# Side-chain changes in a nanobody designed against a thioredoxin family protein

The target is a thioredoxin family protein from Microbacteriaceae.

Target sequence: MKIEVLHIDDCPNWEAAGVRVKEALAELGDVSTVVDFRLLSTPDEAARTPFAGSPTISVDGEDLFPSEGRTSDLACRIYFTPDGLAGLPTVQQLIEAIEHHEH

Starting nanobody (the binder), numbered sequentially along the chain: QVQLQESGGGLVQAGGSLRLSCAASGRISGNALLGWYRQAPGKERELVATIRSSGYARYADSVRGRFTIARDNAKNTVYLQMNSLNPEDTAVYYCNAADLPMGSDEVPEYWGQGTQVTVSS

A model of the two together, with the target as the first chain:
């Protein structure tokens, strides 16, 4: 399983997204999966990825939250969470999404 | 200070159609999430539809196939075409803009005053 955090410079949430992904993996008992960060600097770069706004969390090249749609626009991502709209998914959302991806 | 102004609500018979409009004024980023929520008496406000600047739209299950959301990015205006209305669609409909400007980690939300939609049987 390969996890990437796709991000752009001007959206500050990418580092916190990585922390939450690592917390979710730990809760799932996964000690071996590496989380990579991938900076996208141009719309052409974004268009070659499953990017849907920064940060996008991809698992094996697929957006972990695909209902949000892909975009090549270099912009920050808004997530629907149980606590309201936010710039990041919650750790619990990540746990559930990673589990669903594996099953 | 972003201001949202809804229009197009009213009374319609079951099976009818209405088209809501919402114009956003003030500073809002081009990547803002625009949408419609509704609240019926005695119920919590619920999502009806949202649309991203890319054109990607999300719908509540209860309206999928009957309602269509659209946006005009040049005018910062969002529309909701409501077809095949039934009395359960009766509610106050609110325009919403959720912004996450570059350089920010918070999502400020802006709300219109609401427009009443009443569907008679």
């Amino acid at each position: 399983m390969k996890i990437e955090v796709l991000h752009i410079d001007d959206c500050p949430n990418w580092e916190a997204a990585g922390v939450r992904v690592k917390e979710a993996l730990a809760e799932l008992g996964d000690v071996s999966t590496v989380v990579d960060f991938r900076l996208l600097s141009t719309p052409d770069e974004a268009a070659r990825t499953p990017f849907a706004g920064s940060p996008t969390i991809s698992v094996d090249g697929e957006d972990l939250f695909p209902s949000e749609g892909r975009t090549s626009d270099l912009a920050c991502r808004i997530y629907f969470t149980p606590d309201g709209l936010a710039g990041l998914p919650t750790v619990q959302q990540l746990i559930e999404a990673i589990e669903h991806h594996e099953h | 200070q972003v201001q949202l102004q809804e229009s197009g609500g009213g009374l319609v018979q079951a099976g009818g159609s209405l088209r809501l409009s919402c114009a956003a004024s003030g500073r809002i980023s081009g990547n803002a999430l625009l949408g419609w929520y509704r609240q019926a008496p005695g119920k919590e406000r619920e999502l009806v539809a949202t649309i991203r600047s890319s054109g990607y739209a999300r719908y509540a299950d209860s309206v999928r196939g009957r309602f269509t959301i659209a946006r005009d990015n040049a005018k910062n205006t969002v529309y909701l075409q409501m077809n095949s209305l039934n009395p359960e669609d009766t509610a106050v409909y609110y325009c919403n803009a959720a912004d996450l400007p570059m350089g920010s980690d918070e999502v400020p939300e802006y709300w219109g005053q609401g427009t009443q939609v009443t569907v008679s049987s």

All structures and effects on binding described here are computed, not measured.

## 1. Asn31→His

With Asn31→His in CDR1, predicted binding improves. Asparagine rests against the target's Ala75 and hydrogen-bonds to its Cys76 backbone. Histidine gives up that bond but lies against both Asp73 and Ala75, so the broader surface of its ring may be the advantage. This candidate becomes the current lead.

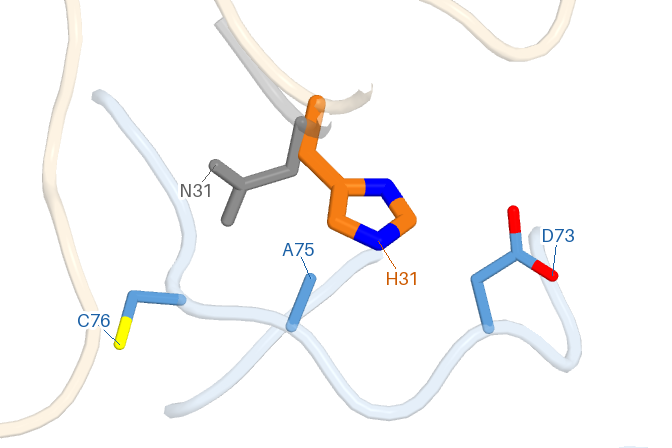
Asn31→His near Asp73, Ala75 and Cys76, with the old side chain in gray, the new one in orange and target residues in blue. The close-ups each come from a single predicted structure, whose polar contacts are dashed; only those that persist from model to model count as bonds in the text.

## 2. Ser54→Tyr

Ser54→Tyr in CDR2 is expected to make the binder more potent than the current lead. Serine only grazes the target's Arg70 and Thr71. Tyrosine packs against both and hydrogen-bonds to the target's Glu68 backbone, apparently using its length and polar tip to engage this loop. The mutation is carried forward.

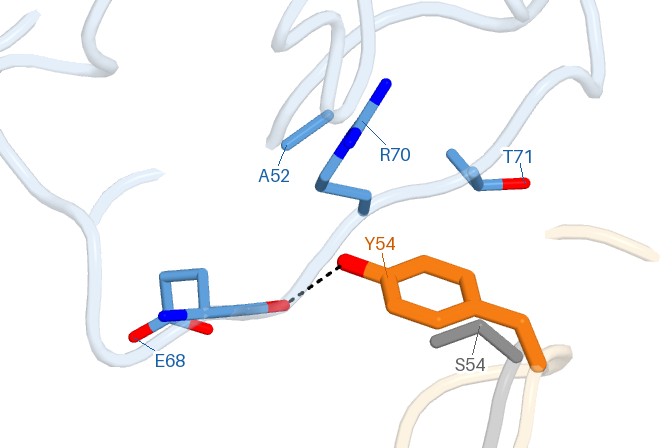
Ser54→Tyr beside target residues Ala52, Glu68, Arg70 and Thr71.

## 3. Arg52→Lys

Once Arg52→Lys is introduced in CDR2, the modelled interaction weakens. Lysine preserves arginine's salt bridge with the target's Glu68 but loses its hydrogen bond to the Ile78 backbone. Nearby, binder Tyr54 loses its bond to the Glu68 backbone. Positive charge alone seems insufficient, perhaps because arginine's branched head can serve separate partners at once. Arg52 stays.

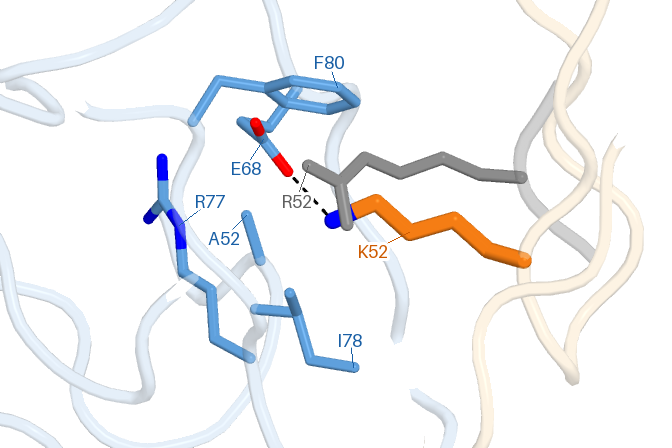
Arg52→Lys among target residues Ala52, Glu68, Arg77, Ile78 and Phe80.

## 4. Leu33→Tyr

Within CDR1, Leu33→Tyr greatly decreases the binder's predicted affinity. Leucine sits on a hydrophobic patch formed by the target's Ile78, Phe80 and Leu85. With tyrosine, no reliable binding arrangement emerges, so its contacts cannot be assessed. A larger, rigid ring with a polar tip may simply not fit, and Leu33 is retained.

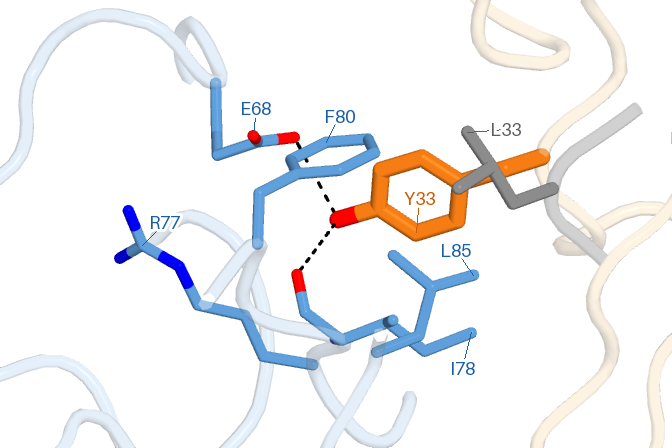
Leu33→Tyr with target residues Glu68, Arg77, Ile78, Phe80 and Leu85.

## 5. Arg52→Glu

Consider Arg52→Glu. Relative to the current lead, computed affinity is sharply lowered. Both the salt bridge to the target's Glu68 and the bond to its Ile78 backbone disappear; glutamate merely brushes Cys76 and Ile78, and the binder shifts on the target. Replacing Glu68's positive partner with a like charge probably explains why this fares worse than lysine. The candidate is dropped.

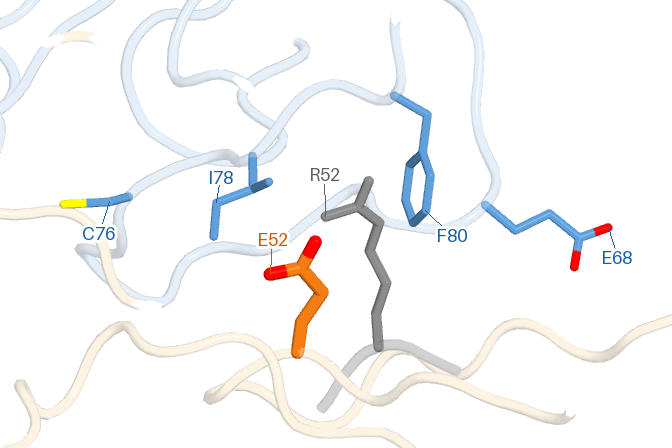
Arg52→Glu near the target's Glu68, Cys76, Ile78 and Phe80.

## 6. Leu33→Ile

Grafting Leu33→Ile onto the current lead loosens its predicted grip. Isoleucine still meets the target's Ile78 and Phe80 but no longer Leu85, and binder Tyr54 loses its packing on target Arg70. Since isoleucine matches leucine in size but branches closer to the backbone, shape appears to matter as well as hydrophobicity. Leu33 remains.

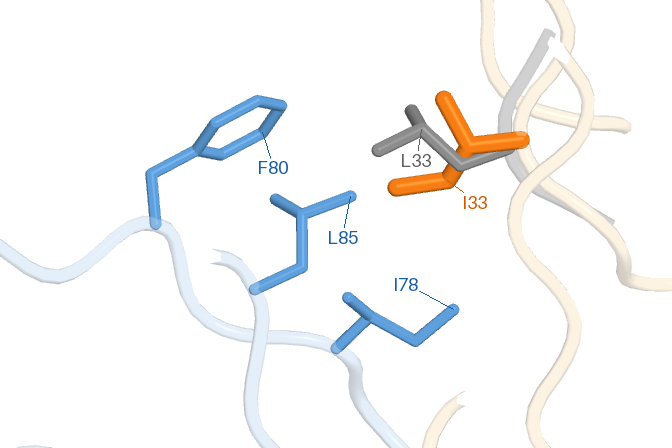
Leu33→Ile against the target's Ile78, Phe80 and Leu85.

## 7. Met102→Glu

For Met102→Glu in CDR3, predicted binding is essentially unaffected. Methionine lies against the target's Asp10, and glutamate places a like charge close to it. Meanwhile, binder His31 trades target Asp73 for packing and a backbone hydrogen bond at Cys76. That gain, or screening by water, might offset the expected repulsion. The current lead stands.

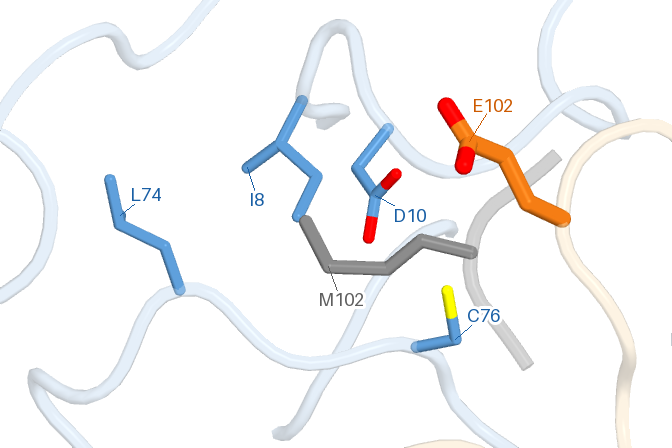
Met102→Glu near target residues Ile8, Asp10, Leu74 and Cys76.

## 8. Tyr54→Thr

Tyr54→Thr is expected to leave the binder less potent than the current lead. Like the original serine, threonine makes only glancing contact with the target's Arg70 and Thr71, and the bond to the Glu68 backbone is gone. A hydroxyl on so short a side chain seems unable to stand in for tyrosine, which is kept.

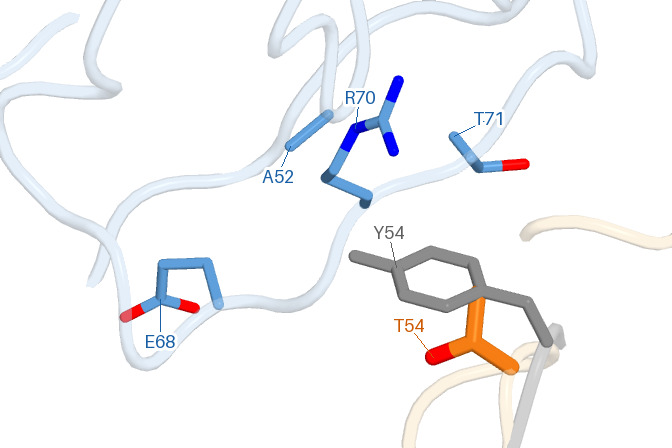
Tyr54→Thr beside target residues Ala52, Glu68, Arg70 and Thr71.

## 9. Met102→His

Once Met102→His is introduced, the modelled interaction persists largely unaltered. Histidine leans on the target's Asp10 as methionine does and finds no further partner. An unchanged contact is consistent with the neutral result, and the mutation is not adopted.

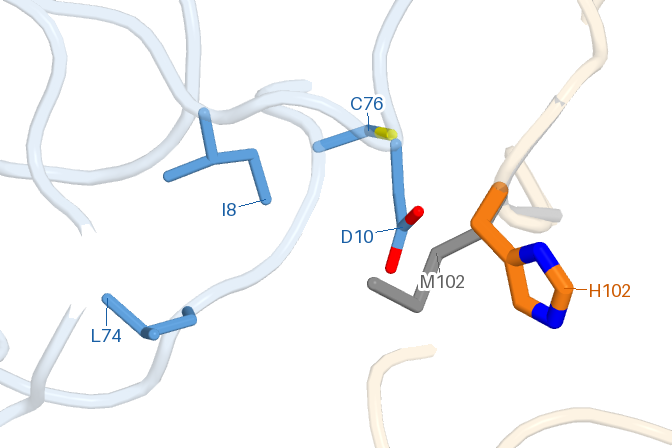
Met102→His near the target's Ile8, Asp10, Leu74 and Cys76.

## 10. Ser53→His

Within CDR2, Ser53→His does not appreciably alter predicted affinity. Serine scarcely reaches the target's Asp73, whereas histidine hydrogen-bonds to it. However, binder His31 loses its own contact with Asp73, so the gain and loss may cancel. Ser53 stays.

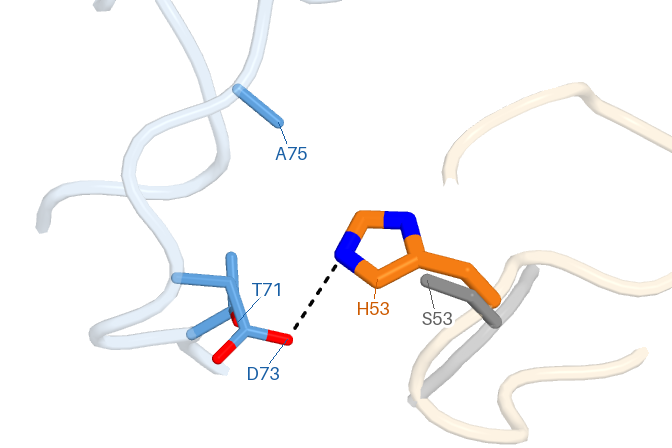
Ser53→His alongside target residues Thr71, Asp73 and Ala75.

## 11. Leu100→Ile

Consider Leu100→Ile in CDR3. Computed affinity is neither clearly raised nor lowered. Both side chains pack against the target's Cys76 and Ile78, suggesting that this site is less particular about branching than binder position 33. With nothing gained, the current lead keeps leucine.

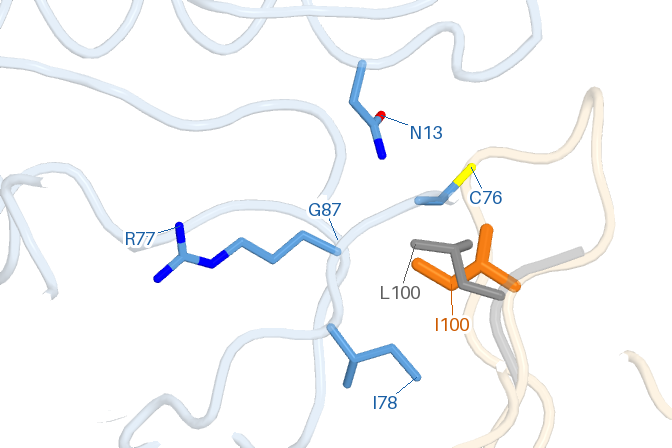
Leu100→Ile among target residues Asn13, Cys76, Arg77, Ile78 and Gly87.

## 12. Leu100→Lys

Grafting Leu100→Lys onto the current lead weakens its predicted hold. Lysine still lies against the target's Cys76 and Ile78, so lost contacts do not explain the decline. A plausible cost is bringing a charge onto a nonpolar surface without a salt bridge to compensate. The mutation is discarded.

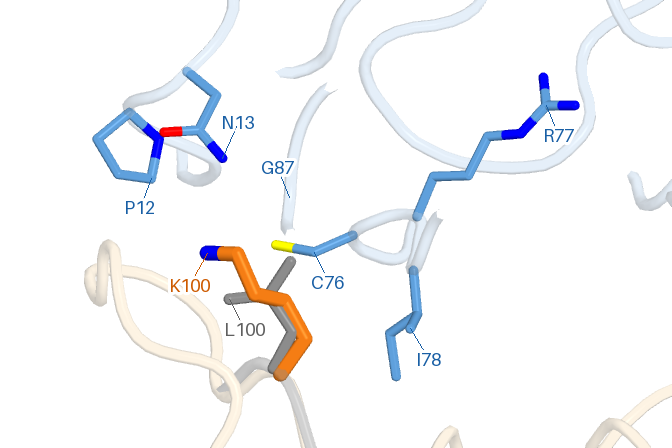
Leu100→Lys among target residues Pro12, Asn13, Cys76, Arg77, Ile78 and Gly87.

## 13. Leu100→Arg

With Leu100→Arg, predicted binding suffers. Arginine retains the packing on the target's Cys76 and Ile78 and even adds hydrogen bonds to Asn13 and the Arg77 backbone. Together with the isoleucine and lysine results, this suggests that the site prefers an uncharged aliphatic group, and that the new bonds do not repay partial burial of a charge. Leu100 is kept.

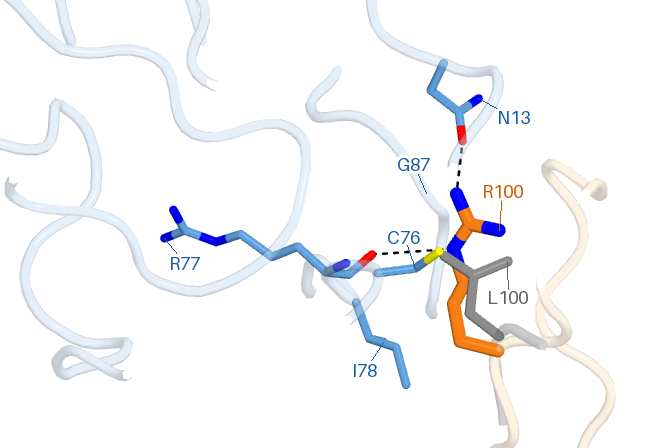
Leu100→Arg with the target's Asn13, Cys76, Arg77, Ile78 and Gly87.

## 14. Tyr54→Gly

Tyr54→Gly is expected to render the binder far less potent. Glycine removes the side chain that engages the target's Glu68, Arg70 and Thr71, and the complex can no longer be modelled with confidence. Added flexibility in CDR2 might explain why the loss exceeds that with threonine. The current lead is unchanged.

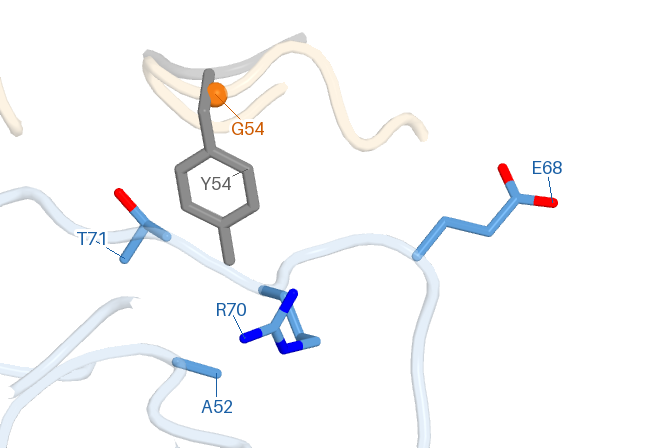
Tyr54→Gly near target residues Ala52, Glu68, Arg70 and Thr71.

## 15. Tyr56→Gly

Once Tyr56→Gly is introduced in CDR2, the modelled interaction strengthens. Tyrosine covers the target's Ser67, Glu68 and Gly69 and hydrogen-bonds to the Ser67 backbone, while glycine hardly meets Glu68. Binder Tyr54 also loses its bond to the Glu68 backbone, but binder Arg52 and Arg58 now both pack against that glutamate. Removing the ring may give the arginines better access to it. This candidate becomes the current lead.

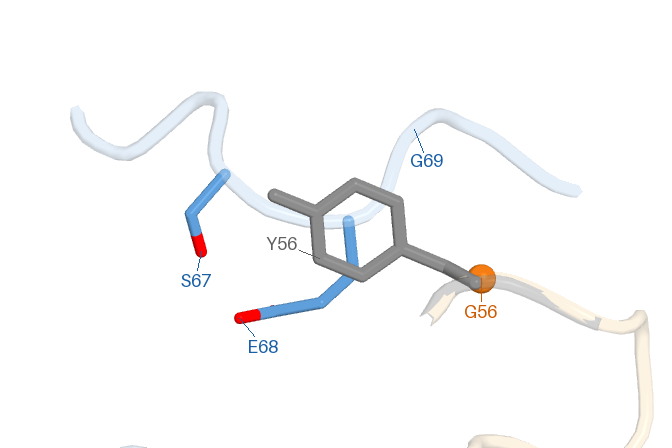
Tyr56→Gly beside the target's Ser67, Glu68 and Gly69.

## 16. Met102→Ala

The Met102→Ala mutation makes little difference to the binder's predicted affinity. Alanine gives up methionine's packing on the target's Asp10, only skimming that residue and Cys76. As with glutamate and histidine, the result implies that methionine contributes little here. Alanine is not carried forward.

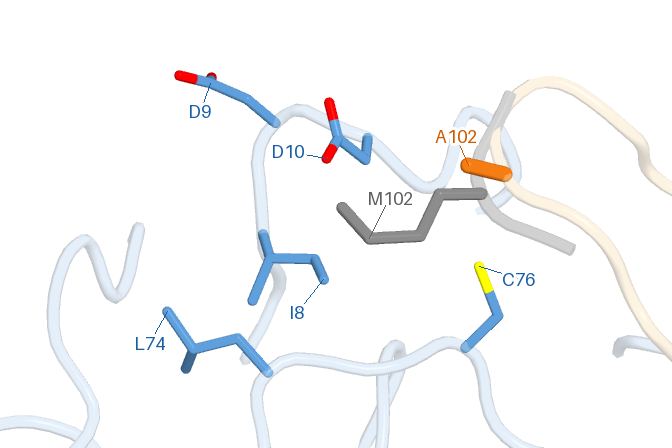
Met102→Ala near target residues Ile8, Asp9, Asp10, Leu74 and Cys76.

## 17. Tyr54→Leu

Consider Tyr54→Leu. Relative to the current lead, computed affinity falls steeply. In this lead, tyrosine hydrogen-bonds to the target's Gly69 backbone and rests on Thr71; leucine yields no trustworthy model of the complex. Hydrophobic bulk is apparently no substitute for a flat ring and a polar tip, although their separate contributions are untested. Tyr54 is retained.

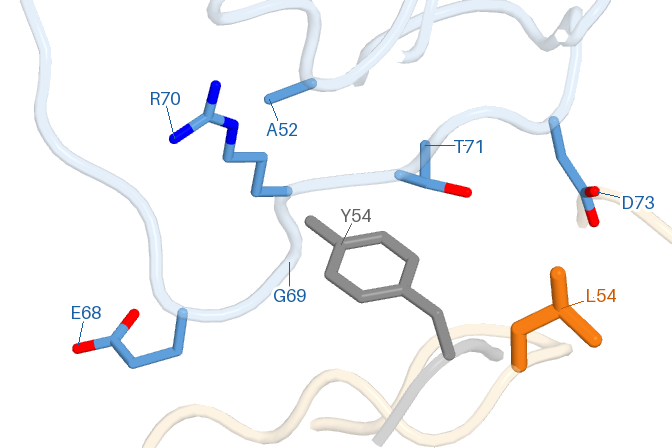
Tyr54→Leu with target residues Ala52, Glu68, Gly69, Arg70, Thr71 and Asp73.

## 18. Met102→Tyr

Grafting Met102→Tyr onto the current lead improves its predicted grip. Where methionine packs only on the target's Asp10, tyrosine extends across Asp10, Cys11, Ala75 and Cys76 and hydrogen-bonds to the Leu74 backbone. Binder His31 also gains contact with target Cys76. Tyrosine's span probably explains a benefit that glutamate, histidine and alanine do not provide. The mutation joins the current lead.

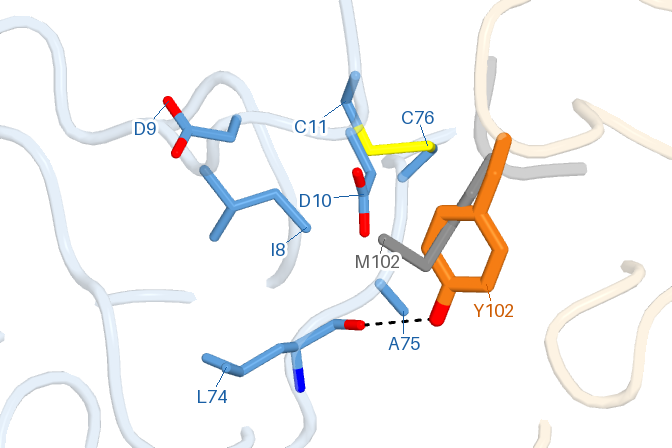
Met102→Tyr among target residues Ile8, Asp9, Asp10, Cys11, Leu74, Ala75 and Cys76.

## 19. Gly56→Tyr

With the reversion Gly56→Tyr, predicted binding declines. Tyrosine recovers its contacts with the target's Ser67, Glu68 and Gly69, including the Ser67 backbone bond. Binder Tyr54 switches its hydrogen bond from Gly69 back to Glu68, while binder Arg52 and His31 lose their packing on Glu68 and Cys76, respectively. The ring again seems to make contacts at other residues' expense, and Gly56 is kept.

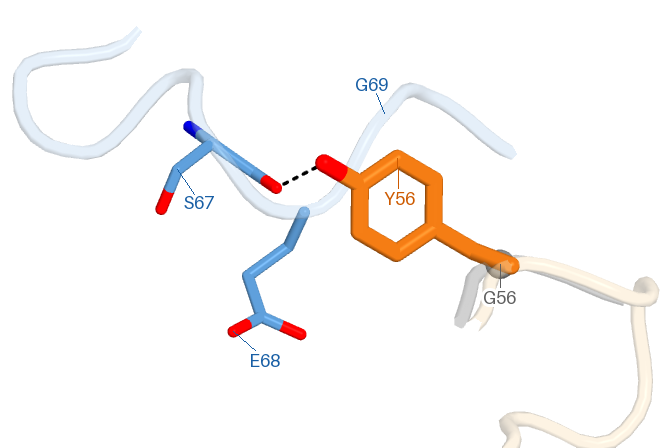
Gly56→Tyr beside target residues Ser67, Glu68 and Gly69.

## The resulting design

The best design overall is candidate 18, which carries Asn31→His/Ser54→Tyr/Tyr56→Gly/Met102→Tyr. It is predicted to bind far better than the starting nanobody, and its interface is modelled with confidence.

Final sequence: QVQLQESGGGLVQAGGSLRLSCAASGRISGHALLGWYRQAPGKERELVATIRSYGGARYADSVRGRFTIARDNAKNTVYLQMNSLNPEDTAVYYCNAADLPYGSDEVPEYWGQGTQVTVSS

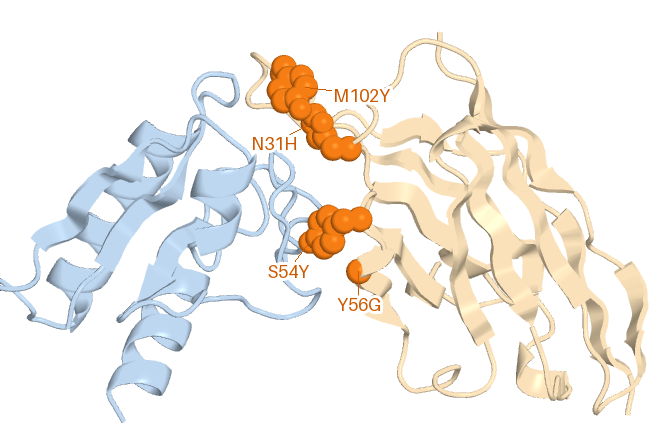
The whole final complex, with the target in pale blue, the binder in pale orange and side chains that differ from the start as orange spheres.

## What the target wants from a binder

The predictions favor aliphatic side chains on the target's nonpolar surface. Binder Leu33 suits Ile78, Phe80 and Leu85, while either leucine or isoleucine at binder position 100 suits Cys76 and Ile78. The binder's Leu47, Thr50, Val107 and Glu109 also cover this region, and the backbone of its Gly103 bonds to that of target Asp10, but these positions are untested.

Around the target's Glu68, the models favor arginine at binder position 52, which combines a salt bridge with a bond to the Ile78 backbone. Binder Arg58 also pairs with Glu68, and glycine at position 56 seems to leave both arginines room.

On the target's loops, the predictions prefer rings at particular binder positions: histidine at 31 against Ala75 and Cys76, tyrosine at 54 against Gly69 and Thr71, and tyrosine at 102 spanning Asp10 to Cys76. Both tyrosines hydrogen-bond to the target's backbone.

The computed outcomes argue against tyrosine or isoleucine at binder position 33, lysine and especially glutamate at 52, small residues or leucine at 54, tyrosine at 56, and positive charge at 100. They favor an added contact only when it costs little in buried charge or in the contacts of other residues.